Recognition of succinate dehydrogenase assembly factor 2 by an antibody Fv

The target, succinate dehydrogenase assembly factor 2 from Succinimonas: MITAGRLDSLRWQSRRGMKEIDLMLEPFVNRHIPELPDETVALYEKLLMCSDLELVRYLLRNVVPGDPELREIVELVISCHRKDFPDSAQGLE

The starting antibody: VH: QVQLQQPGAEVVKPGASVRLSCKASGYTFTDYPMNWVKQRPGQGLEWIGNILPSSGVTNHNEKFKSKATLTADTSSSTAYMQLSSLTSDDSAVYYCARQGPPPGGLDYWGQGTTLTVSS VL: DVQMTQSPASLSVSVGETVTITCRASENILNKVAWYQQKQGKSPQLLVYAADKLEAGVPSRFSGSGSGTQYSLKINSLQSEDFGSYYCQHLDNGSGTFGSGTKLEIK

Predicted starting complex, target first:
Amino acid sequence: MITAGRLDSLRWQSRRGMKEIDLMLEPFVNRHIPELPDETVALYEKLLMCSDLELVRYLLRNVVPGDPELREIVELVISCHRKDFPDSAQGLE
Amino acid sequence: QVQLQQPGAEVVKPGASVRLSCKASGYTFTDYPMNWVKQRPGQGLEWIGNILPSSGVTNHNEKFKSKATLTADTSSSTAYMQLSSLTSDDSAVYYCARQGPPPGGLDYWGQGTTLTVSS
Amino acid sequence: DVQMTQSPASLSVSVGETVTITCRASENILNKVAWYQQKQGKSPQLLVYAADKLEAGVPSRFSGSGSGTQYSLKINSLQSEDFGSYYCQHLDNGSGTFGSGTKLEIK
């Protein structure tokens, strides 16, 4: 189980100051991270240390990451967003 | 008060390794990436890389990827940079600097450690 | 990697003058630019972040501007304490590239 301190740190790092990115990352960290296994949380930590330029490309412009670990967590973030906000996600497809 | 404490100087021999420290206080160490910056005498600033202490995830300037190893000890709120295979080109001041809340810059800096690589 | 081209490399100016320092990024960096002042023998100090946001405690004679690939730091009515070196930086978790710096010297 993720500690409260680790979760608080992830929430902090999920706020990038970019509206479209924050709308994807904040629900993910608040709703899904507490229930995910440690190895998946580690992938999210890797994603959070990407540049905002990379996050825009991966999350908003559907550029597939070359790194398999990043590819896995990006797909999960996008998938969870579609499940959480199905009306919004219909326009993204 | 945010403070980043670094030793003032280190003298080492060529070919050795050294581990430089940066002790943080006055803020939640685990929430902010710690950055390392090199400055040779009379030269500009070079970004070495950063670490997020909560996760241990690092990024490096490609130039320093094999030279510098970044770690953090969350129990002591201390960031470390190990420099390996030292040469005279490694003689420089090394700063640690905190990355502030997004969309911030490097808002707090250590005083720097002067590393001298000398036989 | 994003490259930052800073100009000029040096300026020799008098107190009271207005100075502009520029940085060009090799690609759009989404205003992820910071500016630093470094006085001789001291640590750098943050002046501006996010291209145009003034750090707390920095005098209002300093201002940042720009977007895309072109960014500037302006110093109005230069004071004697403003002489030193200035650096731009692209700072984004995966990158922290500095410009080459500008020495601002008294004439």

The site combines helical target residues, including Ser9, Trp12, Gln13, Glu45, Lys46, Leu48, Met49, Asp52 and Leu53, with loop residues Arg15 to Met18, Cys50 and Ser51. The heavy chain mainly covers Ser9 to Arg16 and Glu45 to Met49, while the light chain lies over Leu48 to Leu53. Numbering is sequential along each chain.

Every structure and outcome here is computed, not measured. Each step alters the baseline, the best design up to that point, and is judged against it.

The first step changes light Asp92 to Leu, and this sequence is predicted to bind far more loosely. The aspartate rests against target Ser51 and Asp52 and hydrogen-bonds to the backbone of Asp52 and Leu53. A leucine side chain cannot form such bonds, which may explain why no reliable complex emerges.

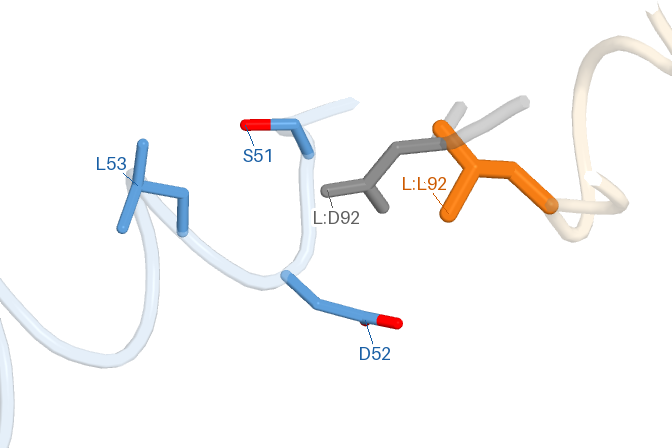
Light Asp92 to Leu beside target Ser51, Asp52 and Leu53, with the old side chain gray, the new one orange and the target's residues blue. Dashes in these pictures mark polar contacts in a single prediction; only those that persist from model to model count as bonds in the text.

With heavy Tyr32 changed to Val and heavy Val57 to Glu, the predicted hold loosens sharply. Tyr32 lies against target Trp12, and Val57 against target Lys46 and Met49. The variant cannot be placed reliably, and either the lost ring or the charge beside methionine could be responsible.

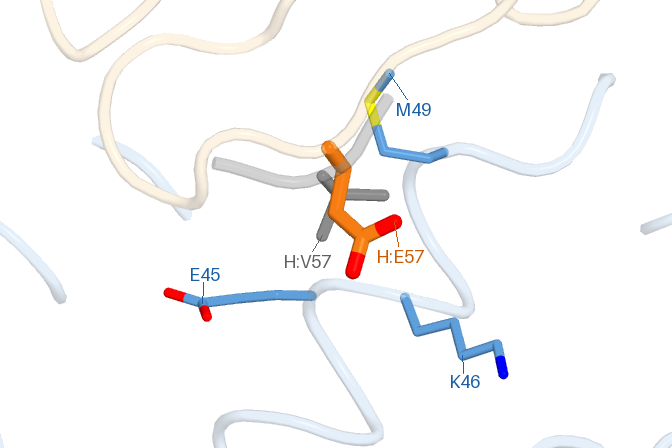
Heavy Val57 to Glu, with target Glu45, Lys46 and Met49.

In the variant changing heavy Ser54 to Pro and heavy Pro101 to Glu, modelled binding is weaker. Glu101 still meets target Trp12, but proline lacks the hydroxyl that bonds Ser54 to target Ser9. Light Asp92 also loses its bond to target Leu53, although light Asn93 gains one to target Gln13.

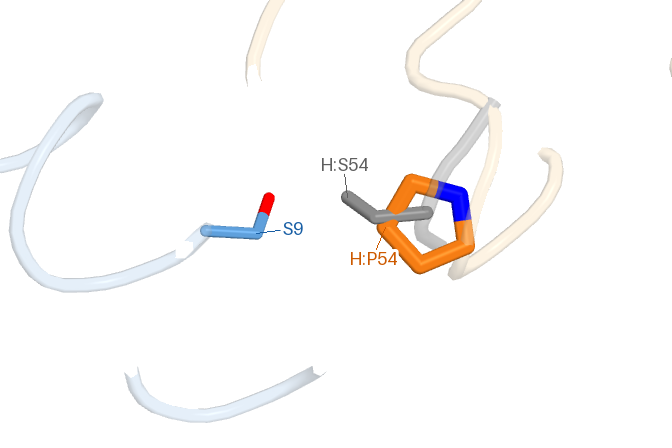
Heavy Ser54 to Pro, with target Ser9.

Per the model, changing light Asp92 to Thr probably lowers affinity. Threonine keeps none of the aspartate's contacts steadily. The antibody shifts, and heavy-chain packing against target Trp12, Gln13 and Glu45 is lost, suggesting that Asp92 helps position both chains.

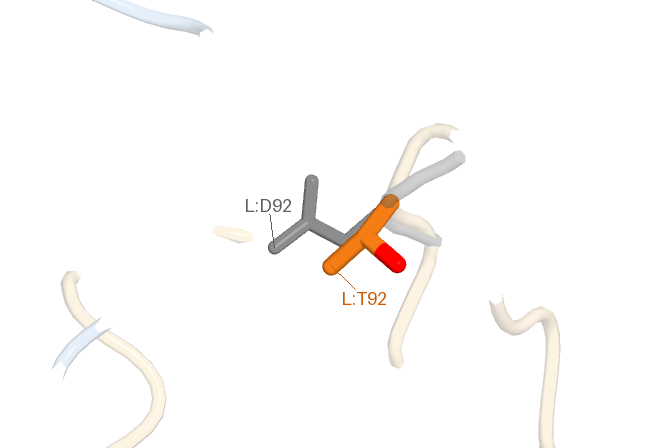
Light Asp92 to Thr, with the old binder overlaid on the new pose and no target residue near enough to draw.

The sequence changing light Asn93 to Val is predicted to bind more loosely. Both residues touch target Met49, but only the asparagine hydrogen-bonds to the backbone of target Leu48. Nonpolar contact alone seems insufficient here.

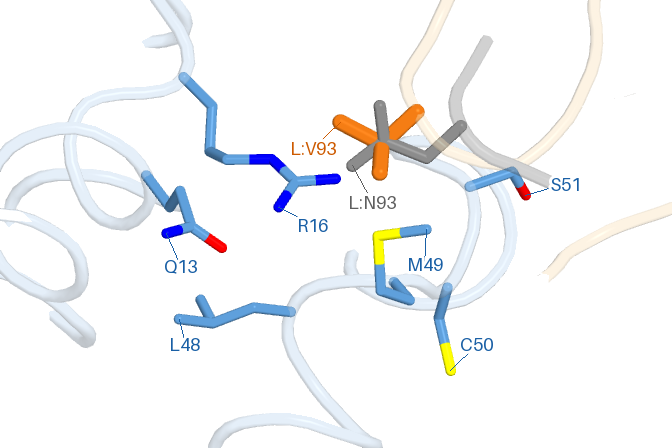
Light Asn93 to Val, with target Gln13, Arg16 and Leu48 to Ser51.

When light Leu30 becomes Gly, the modelled hold loosens. Glycine has no side chain to cover target Leu53, and packing against target Gln13, Glu45 and Asp52 fades elsewhere. The leucine probably steadies more than its own patch.

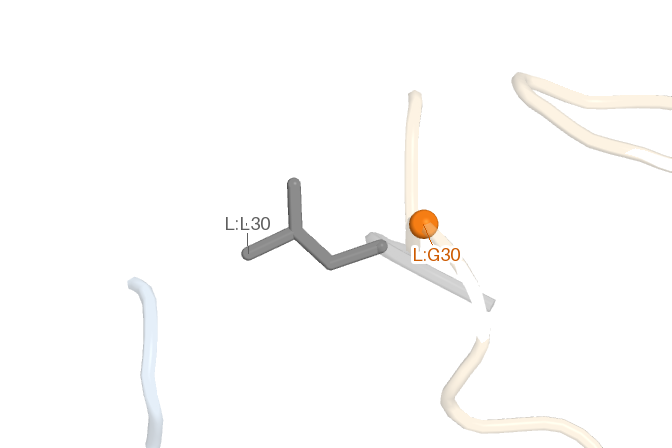
Light Leu30 to Gly, with the old binder overlaid on the new pose and no target residue near enough to draw.

In the variant changing heavy Ile51 to Leu, light His90 to Tyr and light Asp92 to Thr, predicted binding is far weaker. Ile51 only grazes target Met49, and His90 target Leu53. No dependable complex forms; Thr92 is already unfavorable alone, but the others may add to the damage.

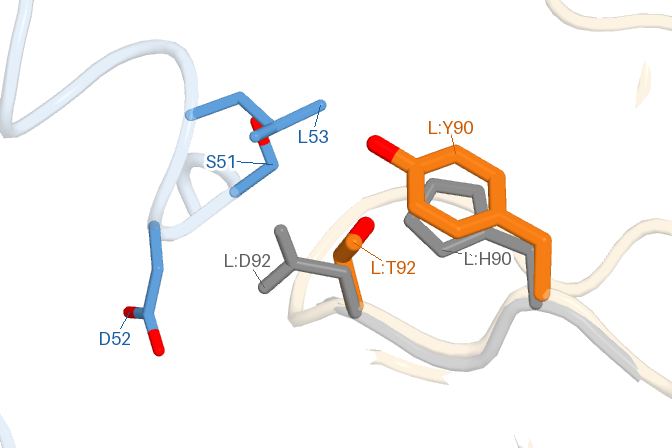
Light Asp92 to Thr and His90 to Tyr, overlaid on the earlier pose, with target Ser51, Asp52 and Leu53.

Changing heavy Asn50 to Val and light Lys32 to Tyr probably lowers affinity greatly, according to the model. Asn50 merely brushes target Met49, whereas Lys32 forms a salt bridge with target Asp52 that tyrosine cannot reproduce. The variant's placement is uncertain, so neither change can be singled out.

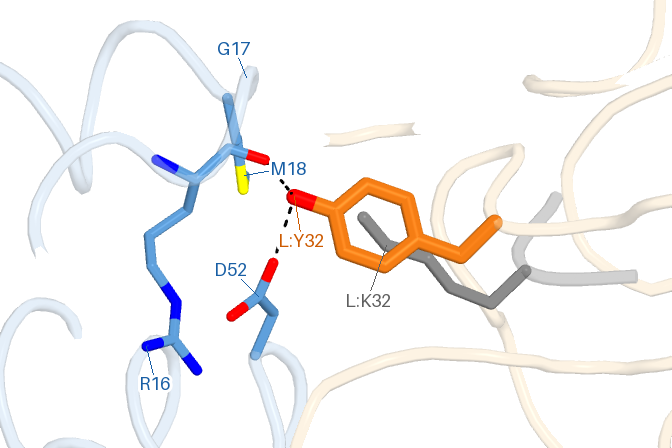
Light Lys32 to Tyr, with target Arg16, Gly17, Met18 and Asp52.

The sequence changing heavy Asp31 to Ser and light Leu30 to Phe is predicted to bind more tightly. Ser31 bonds through its backbone to target Ser9, replacing Asp31's contacts with target Trp12 and Gln13. Phe30 leaves target Leu53 for Met18, whose flexible, sulfur-bearing side chain suits an aromatic ring. Light Asn93 gains a bond to target Gln13, though several other contacts lapse. Both changes enter the baseline.

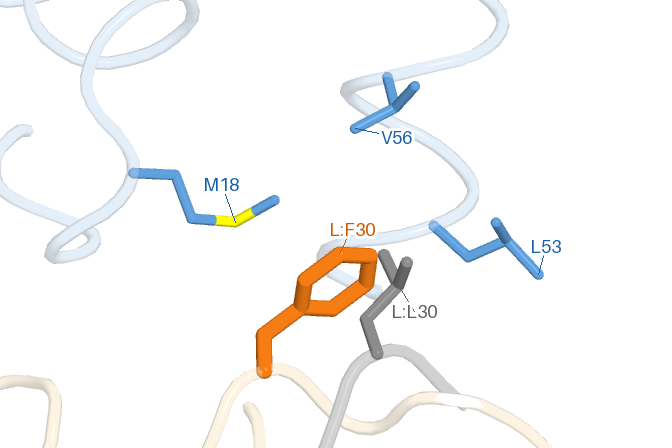
Light Leu30 to Phe, with target Met18, Leu53 and Val56.

If light Phe30 returns to Leu, the predicted hold loosens. The residue moves from target Met18 back to Leu53, and a new salt bridge between light Glu27 and target Arg57 evidently does not compensate. Among these neighbors, phenylalanine is favored.

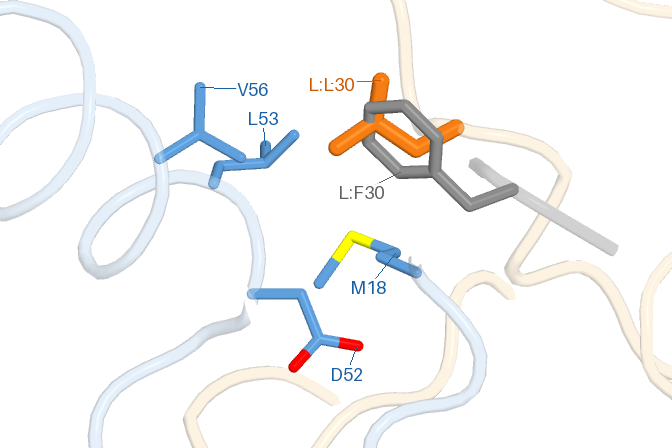
Light Phe30 to Leu, with target Met18, Asp52, Leu53 and Val56.

In the variant changing heavy Tyr32 to His, light Phe30 to Leu and light Lys32 to Asn, modelled binding is stronger. His32 keeps a ring against target Trp12. Asn32 replaces lysine's salt bridge to target Asp52 and bond to the target Arg16 backbone with a hydrogen bond to Asp52. Leu30 now reaches target Met18, Asp52 and Leu53 together, perhaps because its shorter neighbor leaves room. Since leucine alone is unfavorable, its value seems to depend on context. All three changes join the baseline.

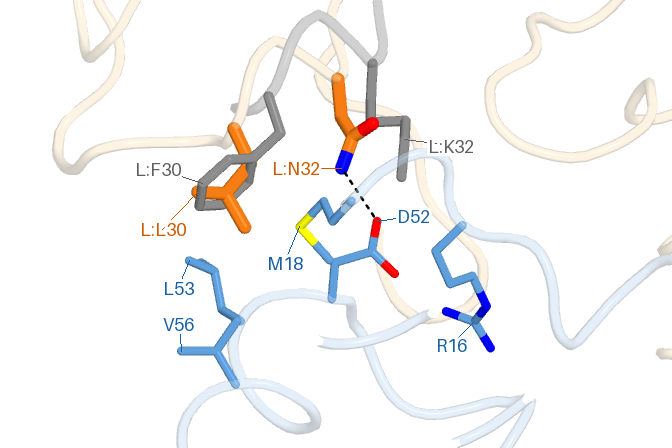
Light Phe30 to Leu and Lys32 to Asn, with target Arg16, Met18, Asp52, Leu53 and Val56.

By the model's account, changing light Asp92 to Gly probably cuts affinity severely. It removes a negative charge near target Asp52, but also the side chain that touches target Ser51 and bonds to the Asp52 backbone. No trustworthy complex remains.

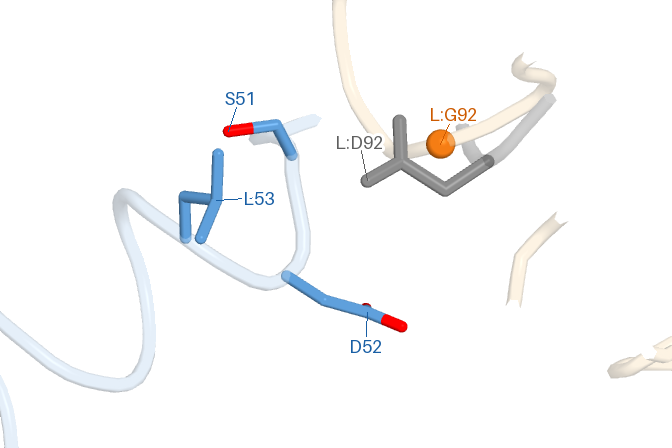
Light Asp92 to Gly, overlaid on the earlier pose, with target Ser51, Asp52 and Leu53.

The sequence changing light Asp92 to Glu is predicted to bind far more loosely. Glutamate keeps the like charge near target Asp52 while losing the backbone bond and the Ser51 contact. Heavy Asn59 also releases the target Met49 backbone. Across all four replacements, the position appears to need aspartate's particular reach and bonding geometry.

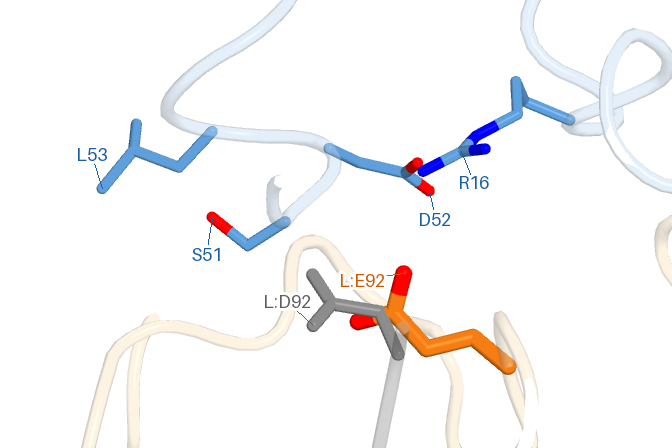
Light Asp92 to Glu, with target Arg16, Ser51, Asp52 and Leu53.

Once light Asn32 becomes Pro and light Asn93 becomes Val, the computed hold loosens drastically. Neither new side chain can supply the asparagines' hydrogen bonds to target Asp52, Gln13 and Leu48, a plausible reason that the variant finds no convincing position.

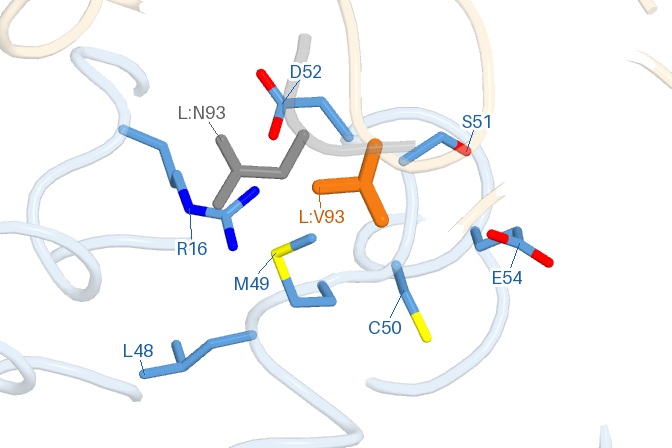
Light Asn93 to Val, overlaid on the earlier pose, with target residues including Arg16, Leu48, Met49 and Asp52.

In the variant changing light Leu30 to Phe, Asn93 to Ser and Ser95 to Pro, predicted binding is far weaker. Phe30 keeps target Met18 and Asp52 but misses Leu53. Ser93 retains the bond to target Leu48 but not Gln13, and Pro95 gives up a glancing touch on target Ser51. Some heavy-chain packing also disappears, and the blame cannot be apportioned.

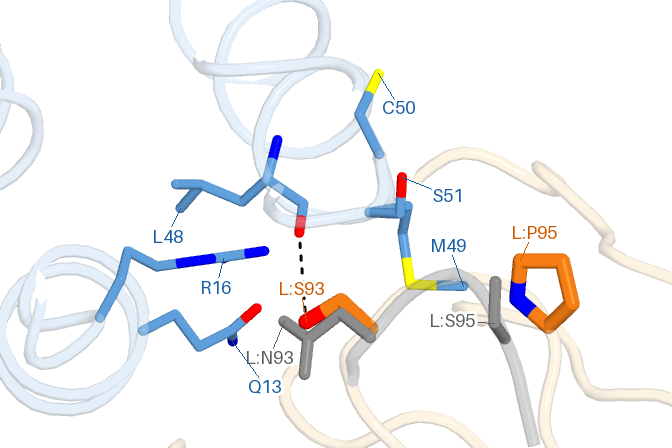
Light Asn93 to Ser and Ser95 to Pro, with target Gln13, Arg16 and Leu48 to Ser51.

Per the model, changing heavy Pro33 to Ile probably raises affinity. Proline only skims target Gln13 and Met49, while isoleucine settles against Met49. The larger hydrophobic side chain likely buries the methionine more fully, and it enters the baseline.

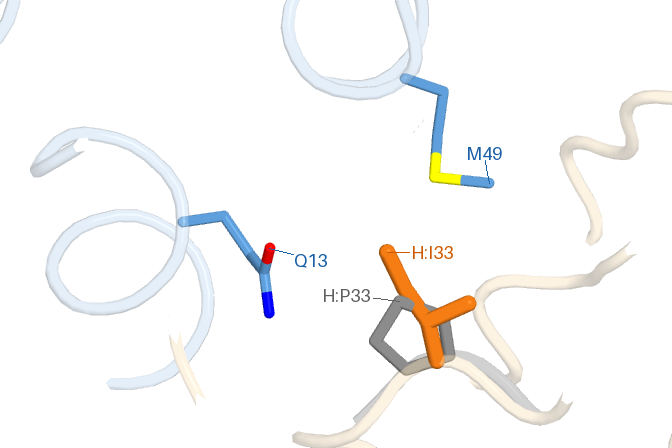
Heavy Pro33 to Ile, with target Gln13 and Met49.

The sequence changing light Asn28 to Leu, Gly94 to Glu and Ser95 to Thr is predicted to bind far more loosely. Position 28 still only grazes target Leu53, and Thr95 drifts from target Ser51. Glu94 meets target Cys50 and Ser51 and bonds to the Ser51 backbone, contacts well beyond glycine's faint ones. Packing against target Met18, Lys46 and Leu53 is lost elsewhere, but the contacts do not fully explain so large a decline.

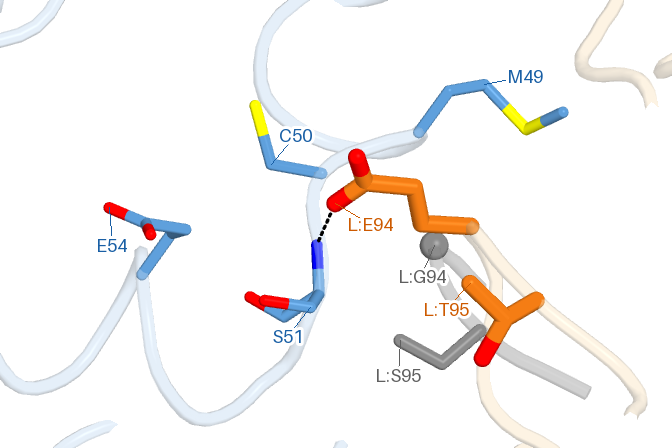
Light Gly94 to Glu and Ser95 to Thr, with target Met49, Cys50, Ser51 and Glu54.

The best design overall differs from the start by heavy Ser31, His32 and Ile33 and light Asn32. It is predicted to bind far better, with a confidently modelled interface.

Its sequence: VH: QVQLQQPGAEVVKPGASVRLSCKASGYTFTSHIMNWVKQRPGQGLEWIGNILPSSGVTNHNEKFKSKATLTADTSSSTAYMQLSSLTSDDSAVYYCARQGPPPGGLDYWGQGTTLTVSS VL: DVQMTQSPASLSVSVGETVTITCRASENILNNVAWYQQKQGKSPQLLVYAADKLEAGVPSRFSGSGSGTQYSLKINSLQSEDFGSYYCQHLDNGSGTFGSGTKLEIK

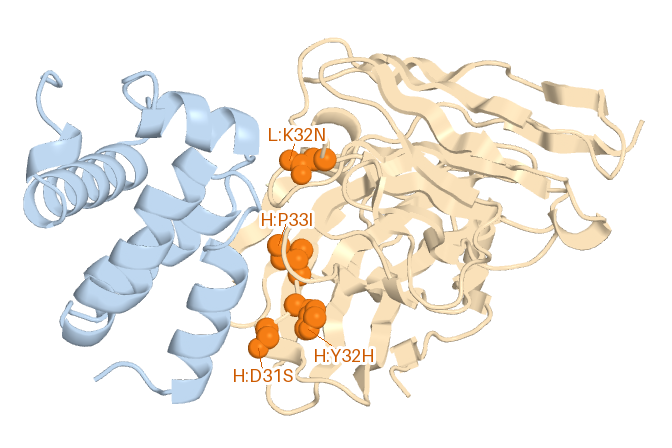
The final complex, with the target pale blue, the binder pale orange and side chains that differ from the start as orange spheres.

The predictions favor hydrophobic cover for target Met49, supplied by heavy Ile33, Leu52 and Val57, and rings against target Trp12, supplied by heavy His32 and Pro101. Light position 30 needs a substantial hydrophobic side chain suited to its neighbors; beside light Asn32, leucine spans target Met18 and Leu53.

The target stretch from Leu48 to Asp52 favors short, precisely placed polar groups. Light Asp92, light Asn93 and heavy Asn59 bond to its backbone, and light Asn32 bonds to Asp52 with no need for a salt bridge. The predictions argue against removing the side chain at light 30, making light 93 nonpolar and, most consistently, replacing light Asp92, even though it sits beside a like charge.